A nanobody against ribosomal protein eL31

Let's begin with a phenylalanine, the only aromatic residue in a patch of strands and loops that is otherwise rich in glutamates. It belongs to our target, the large ribosomal subunit protein eL31 from Euryarchaeota, and our binder is a nanobody that sits over it. Every structure and outcome here is computed, so treat the effects as plausible predictions that no experiment has checked.

Here is the target: MVDIGEEQVYTIPLRAVKYVPRWQRSKKAVSEVFRYLERHTKTDRKLIRMNPEISEKIWDRGSEKPPSRIRVKAMKFEDGVVEAELAAE

And here is the starting nanobody: QVQLQESGGGLVQPGGSLRLSCAASGSSISDNYMGWYRQAPGKQRELVAAISSYGHTAYADSVKGRFTISRDNAKNTVYLQMNSLKPEDTAVYYCTARRGLTAPRYWGQGTQVTVSS

The two are predicted to dock like this:
Amino acid sequence: MVDIGEEQVYTIPLRAVKYVPRWQRSKKAVSEVFRYLERHTKTDRKLIRMNPEISEKIWDRGSEKPPSRIRVKAMKFEDGVVEAELAAE
Amino acid sequence: QVQLQESGGGLVQPGGSLRLSCAASGSSISDNYMGWYRQAPGKQRELVAAISSYGHTAYADSVKGRFTISRDNAKNTVYLQMNSLKPEDTAVYYCTARRGLTAPRYWGQGTQVTVSS
Repeated sequence: MVDIGEEQVYTIPLRAVKYVPRWQRSKKAVSEVFRYLERHTKTDRKLIRMNPEISEKIWDRGSEKPPSRIRVKAMKFEDGVVEAELAAE
Repeated sequence: QVQLQESGGGLVQPGGSLRLSCAASGSSISDNYMGWYRQAPGKQRELVAAISSYGHTAYADSVKGRFTISRDNAKNTVYLQMNSLKPEDTAVYYCTARRGLTAPRYWGQGTQVTVSS
């Protein structure tokens, strides 16, 4: 769990994409990042602000070939917002 | 290259107030995460307050309700209003900036705050 004001790096597995049609895999991967962050930061999806670089990384090779995992760095603020950015592998 | 200069530190009695300023030069801070850290002798540098480029704030538990971080992007400046100061707030206070959560931090030189009767 990310405490308010603390930064945490998450390595998010994206294997769940294998359960949807191939052309939907990058869309599912983005949804999986939100789901993972909701659970691990205890923050509703509408309060999670994902930097565009995360979705750009997931979509880099098109809709069918998201990475098998993605690393993100997130910080939770006093108003309950979580801001997340792409982290280096 | 952003450069950060803190000011506003000094000696103050317990219960008093100070406002620290951090003037940035070299580039705009409008897209930066800004923050204040402090370090007392013999202790590790610790987060005091942070403010995102969108204005979301975070505070260490020890300063919540007493300190307020704010930013004025037009003046390229960040502030730390410190109220109800205690002797345990005595430290060198550092301003910091970074362009993102994964970017390296730029640091100011620090300003001494001493709370003593």

We number sequentially along each chain, without an antibody numbering scheme. The phenylalanine is target F77, and at the outset the binder's Y33, S52 and H56 lie against it. The binder's CDR2 also runs alongside target E78, while its CDR3 reaches target E7 and the stretches around K73 and E85. Each mutant is made from, and compared with, the best design so far, which we call the parent.

1. With Y59K in place, predicted binding rises. The binder's Y59, in CDR2, rests against target E78 and makes a backbone hydrogen bond to it. Lysine trades these for a salt bridge, and binder T57 adds a hydrogen bond to the same glutamate, while framework K64 gives up its own bridge. I infer that E78 is better served by a positive charge at 59. This mutant becomes the parent.

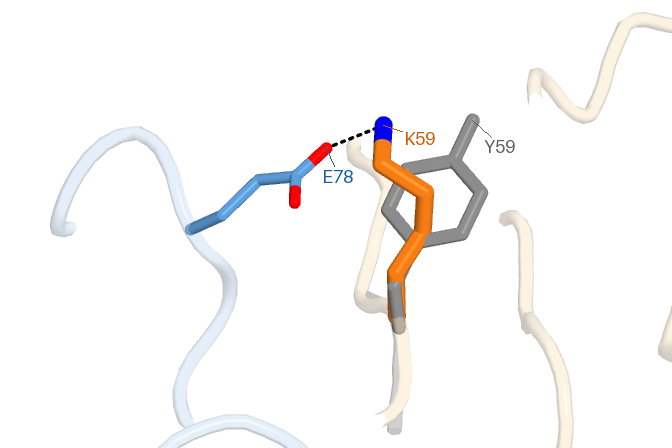
Y59K beside target E78, with the old side chain gray, the new one orange and target residues blue, as in the other close-ups. In every panel, a dashed line is a polar contact in that particular model; the text counts only contacts that most of the models share.

2. When you put T57H/R98N/G100K/L101W into the binder, predicted affinity falls steeply. The model cannot place this mutant reliably, so we can only ask what is disturbed. In the parent, T57 hydrogen-bonds to target E78, R98 pairs with E7, G100 grazes E85, and L101 nestles among K73, A74, M75 and E85. Lost charge or added bulk could each do harm, and we cannot separate them. We keep the parent.

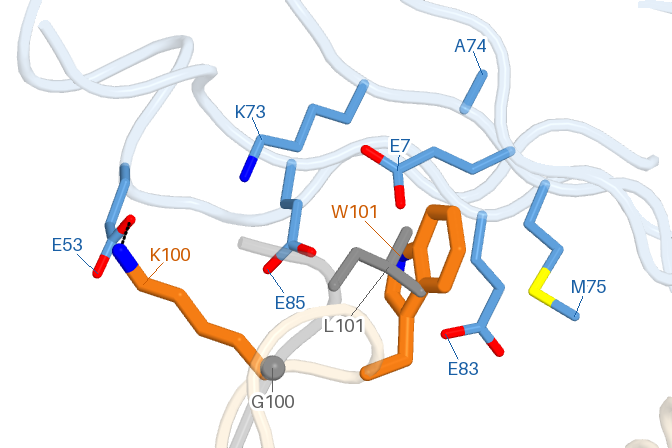
L101W and G100K, with target E7, K73, M75, E83 and E85.

3. Next is mutant S52N; modelled target binding is preserved. Asparagine does the job serine does in CDR2, touching target F77 and hydrogen-bonding to E83, so either small polar side chain appears to fit. Binder T102 picks up a backbone hydrogen bond to target E85, without a clear benefit. The parent is unchanged.

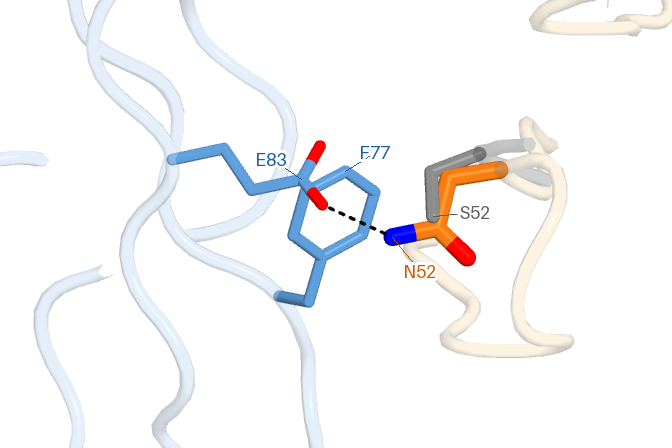
S52N, with target F77 and E83.

4. Seemingly, the I29V/H56Y/K59Y variant has a lower predicted affinity than the parent. Position 29, in CDR1, makes no lasting contact either way. Tyrosine at 56 still covers target F77 and V81, but hydrogen-bonds to R49 instead of D79. Tyrosine at 59 loses the salt bridge to E78, which binder K64 takes back. Since that reverses our earlier gain, it may explain the drop without any blame falling on H56Y. We set this mutant aside.

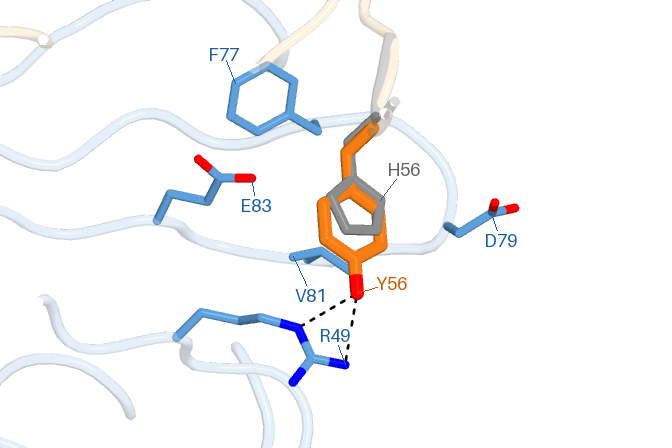
H56Y, with target R49, F77, D79, V81 and E83.

5. The Y33W substitution compromises predicted affinity. In CDR1, the tyrosine lays its ring on target F77 and hydrogen-bonds to E83. Tryptophan touches both but makes no such bond, and binder K59 loses its salt bridge to E78. Fresh packing by binder Y54 and L101 does not make up for it. Perhaps the larger ring shifts how the binder sits. We stay with tyrosine.

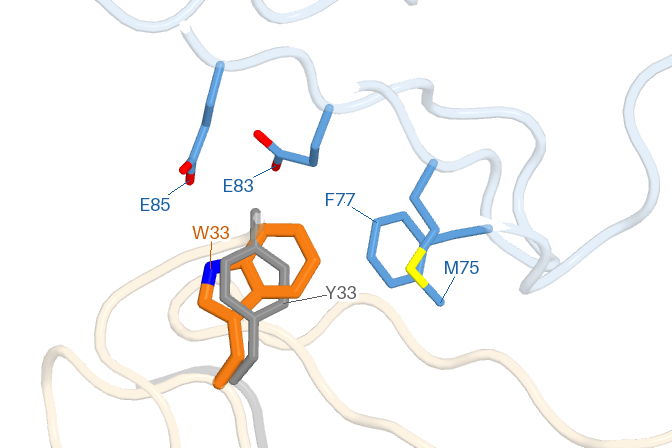
Y33W, with target M75, F77, E83 and E85.

6. With R98K in place, predicted binding falls. In CDR3, either side chain forms a salt bridge with target E7, and either sits near the like charge of target K73. The only new contact is binder A58 against target I4, so the contacts do not explain the loss. The parent stands.

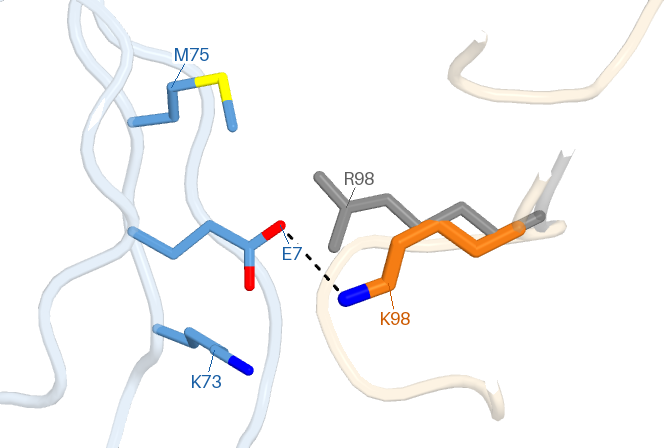
R98K, with target E7, K73 and M75.

7. When you put S28T/D31I/S52N/K59R into the binder, predicted affinity rises. Positions 28 and 31, in CDR1, have no persistent contact before or after. N52 keeps the contacts with target F77 and E83, and binder T102 again bonds to E85 through the backbone. R59 combines what tyrosine and lysine offer separately at target E78: packing, a backbone hydrogen bond and a salt bridge. That makes arginine an attractive explanation, though it is not tested alone. All four substitutions pass into the new parent.

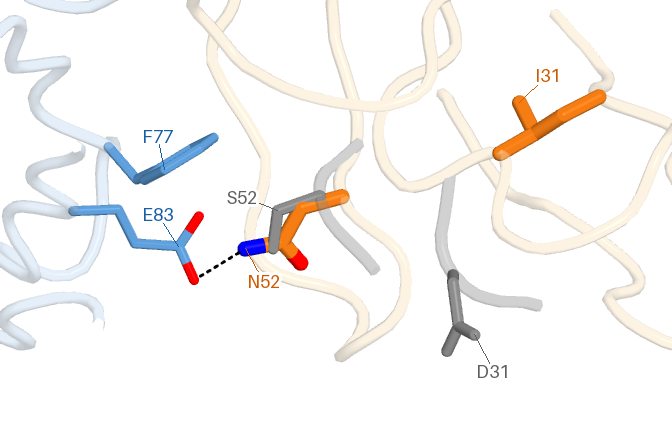
S52N and D31I, with target F77 and E83.

8. Now mutant Y33L; predicted target binding is essentially unchanged. Leucine still lies against target F77 but cannot hydrogen-bond to E83. The binder's neighboring N32 supplies that bond instead, and its L101 gains contact with target E7. So an aromatic ring at 33 seems dispensable here, possibly because a neighbor looks after the glutamate. With nothing gained, we retain Y33.

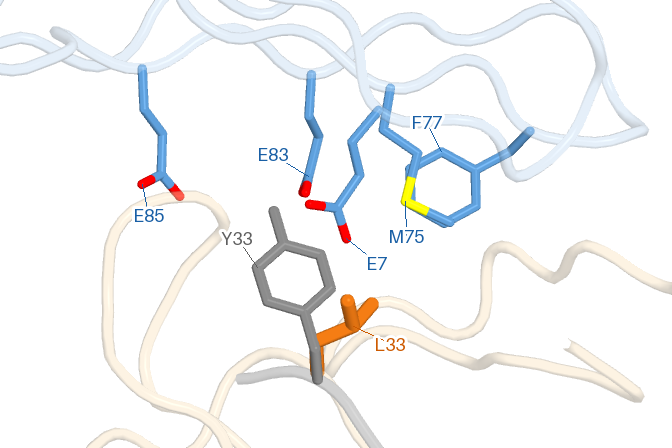
Y33L, with target E7, M75, F77, E83 and E85.

9. The G100S variant's predicted affinity is apparently about the same as the parent's. Glycine, in CDR3, only brushes target E85, whereas serine hydrogen-bonds to it. Notice that a new bond need not pay, perhaps because the glutamate gives up a bond to water in exchange. The parent keeps its glycine.

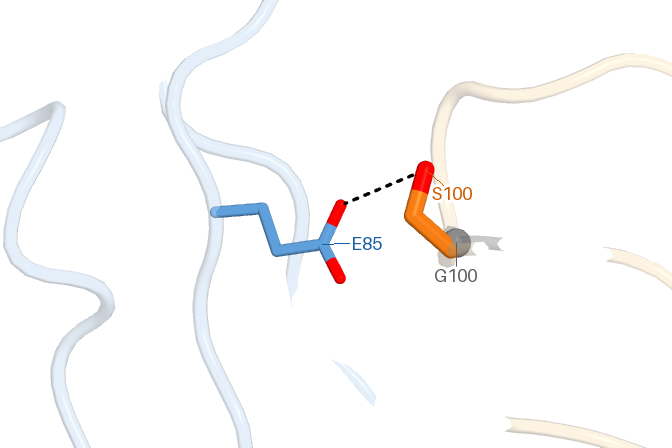
G100S, with target E85.

10. The Y33D/L101V/R105K combination severely compromises predicted affinity. No trustworthy complex emerges. Aspartate puts a negative charge where tyrosine meets target F77 and the acidic E83. Valine shortens the side chain lying on target K73, A74 and M75, and lysine alters the residue that bridges to E7. Repulsion and lost packing are both reasonable suspects, and we carry none of these forward.

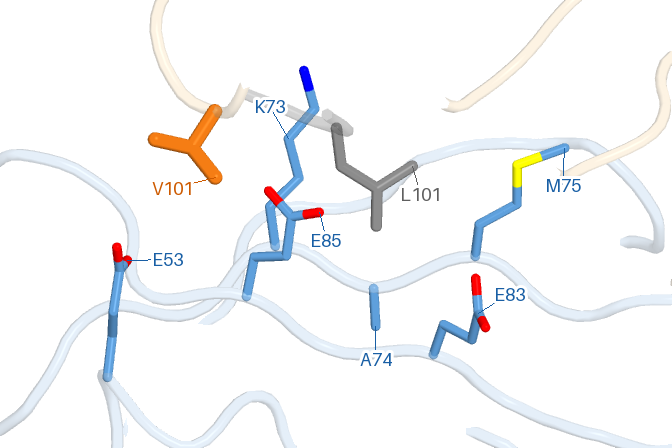
L101V laid onto the parent's pose, with target K73, A74, M75, E83 and E85.

11. With R98K/G100S/T102V in place, predicted binding rises. K98 keeps the salt bridge to target E7 and now packs against it too, as does binder L101. S100 hydrogen-bonds to target E85. V102, like the threonine before it, touches target K73 and A87 and holds the backbone bond to E85. Remember that R98K alone is unfavorable in an earlier parent, and G100S alone is neutral. The gain could come from valine, whose nonpolar surface should suit alanine and the lysine's carbon chain, or from the combination. This is our new parent.

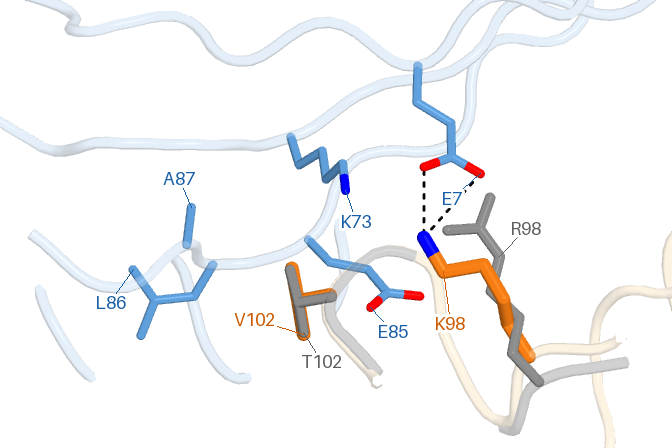
T102V and R98K, with target E7, K73, E85, L86 and A87.

12. When you put S53I/R59Y/K98R/V102T into the binder, predicted affinity falls. Position 53, in CDR2, makes no stable contact as either residue. Y59 lacks the salt bridge to target E78, leaving that to binder K64. R98 still bridges to target E7, but neither it nor L101 packs there. T102 adds a hydrogen bond to target E85 and loses touch with A87. The result fits a preference for positive charge at 59, although the CDR3 changes may contribute. We keep the parent.

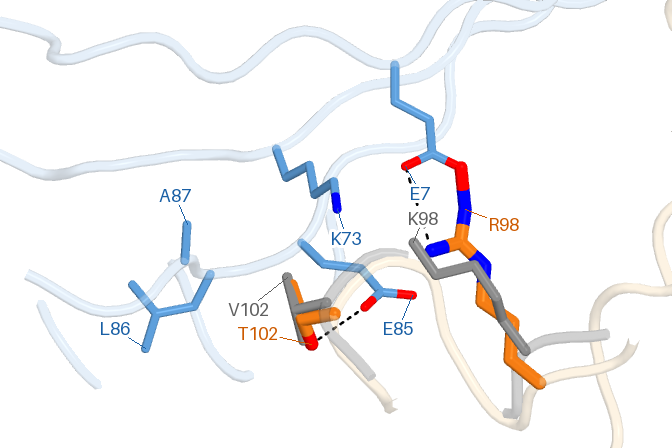
V102T and K98R, with target E7, K73, E85, L86 and A87.

13. Here is mutant L101D; predicted target binding is drastically diminished. The parent's leucine packs against target E7, K73, A74, M75, E83 and E85, with backbone hydrogen bonds to K73 and E85. With aspartate, the model finds no convincing way to dock. Presumably we have both removed a hydrophobic anchor and pushed a negative charge in among glutamates. Because this substitution comes alone, we can assign the loss to position 101. Leucine stays.

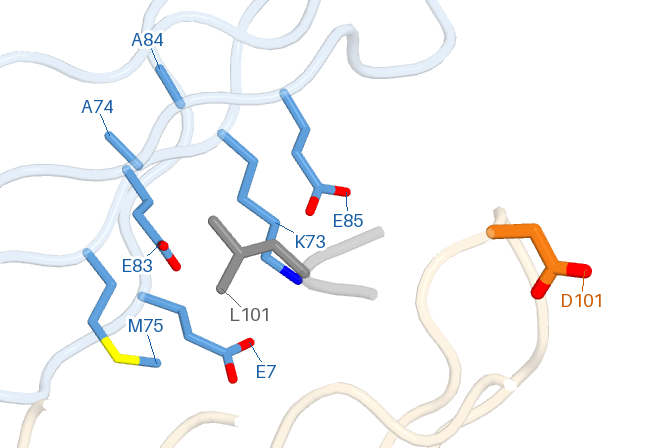
L101D laid onto the parent's pose, with target E7, K73, A74, M75, E83 and E85.

14. The N52Y/H56G/R59E/L101W variant seems to have a far lower predicted affinity than the parent. Its placement is too uncertain to read contacts from. Tyrosine may crowd the spot beside target F77 and E83, and glycine removes the ring that meets F77, D79 and V81. Glutamate at 59 would face the like charge of target E78, and tryptophan may overfill the leucine's site. Any of these might suffice, and the parent stands.

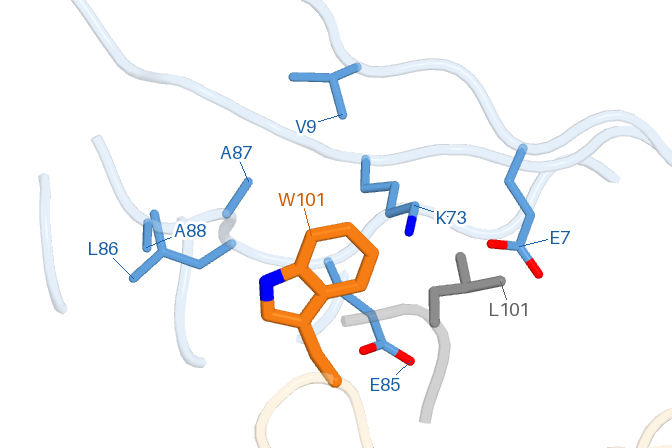
L101W laid onto the parent's pose, with target E7, V9, K73, E85 and A87.

15. The Y33M/Y54M/L101V combination sharply compromises predicted affinity. This time we have contacts to inspect. M33 preserves the packing on target M75 and F77, while binder N32 takes over the hydrogen bond to E83. M54, in CDR2, touches target R49, where the tyrosine only skims E83. V101 retains just its packing on target E85, losing the rest along with the leucine's backbone hydrogen bonds. That collapse is the likeliest cause, though it is not isolated. We discard this mutant.

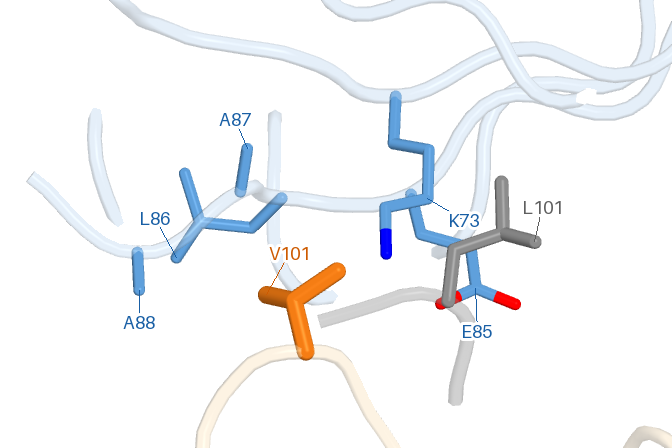
L101V with the parent laid onto the new pose, showing target K73, E85, L86, A87 and A88.

16. With N52H/R59Q/L101A in place, predicted binding falls a long way. The model offers no dependable arrangement. Histidine is bulkier than the asparagine beside target F77 and E83, glutamine cannot form a salt bridge with E78, and alanine is probably too short to cover what leucine covers around M75. We cannot apportion the loss, and the parent remains.

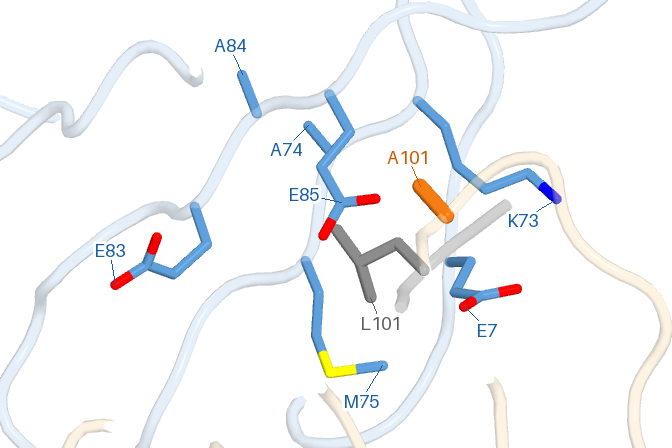
L101A, with target E7, K73, A74, M75, E83 and E85.

Our best design, then, is mutant 11, which differs from the start by S28T/D31I/S52N/Y59R/R98K/G100S/T102V. It is predicted to bind far better than the starting nanobody, and its interface is modelled with confidence.

Its sequence is: QVQLQESGGGLVQPGGSLRLSCAASGSTISINYMGWYRQAPGKQRELVAAINSYGHTARADSVKGRFTISRDNAKNTVYLQMNSLKPEDTAVYYCTAKRSLVAPRYWGQGTQVTVSS

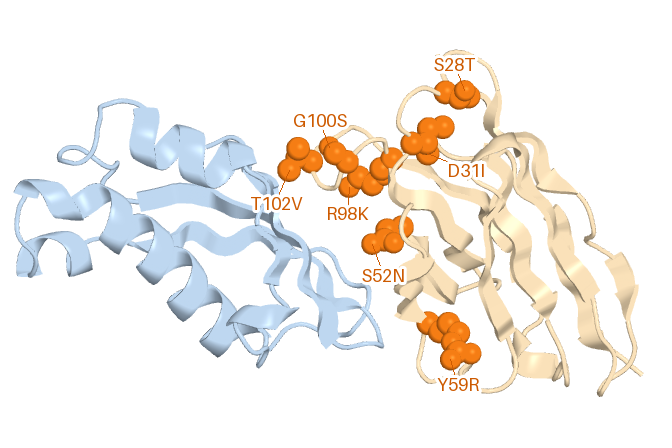
The whole final complex, with the target pale blue, the binder pale orange and side chains that differ from the start as orange spheres.

So what does this target want? The predictions favor leucine at binder position 101, set against target K73, A74 and M75, with backbone bonds to K73 and E85. Every mutant that replaces it fares far worse, although only aspartate is tested alone. They also favor a positive side chain at 59 for target E78, with arginine offering the fullest contact.

Around target F77, they favor tyrosine or leucine at 33 and serine or asparagine at 52, with a hydrogen bond available for E83. The best design also keeps H56, which reaches target D79, and the backbone pairing of T57 with E78. In CDR3 it presents positive charges at 98 and 105 to target E7, and K98, S100 and V102 are supported only as a set.

The predictions argue against tryptophan at 33, against removing the charge at 59, and against shrinking or enlarging the leucine at 101. Above all, they favor keeping acidic side chains away from this glutamate-rich face.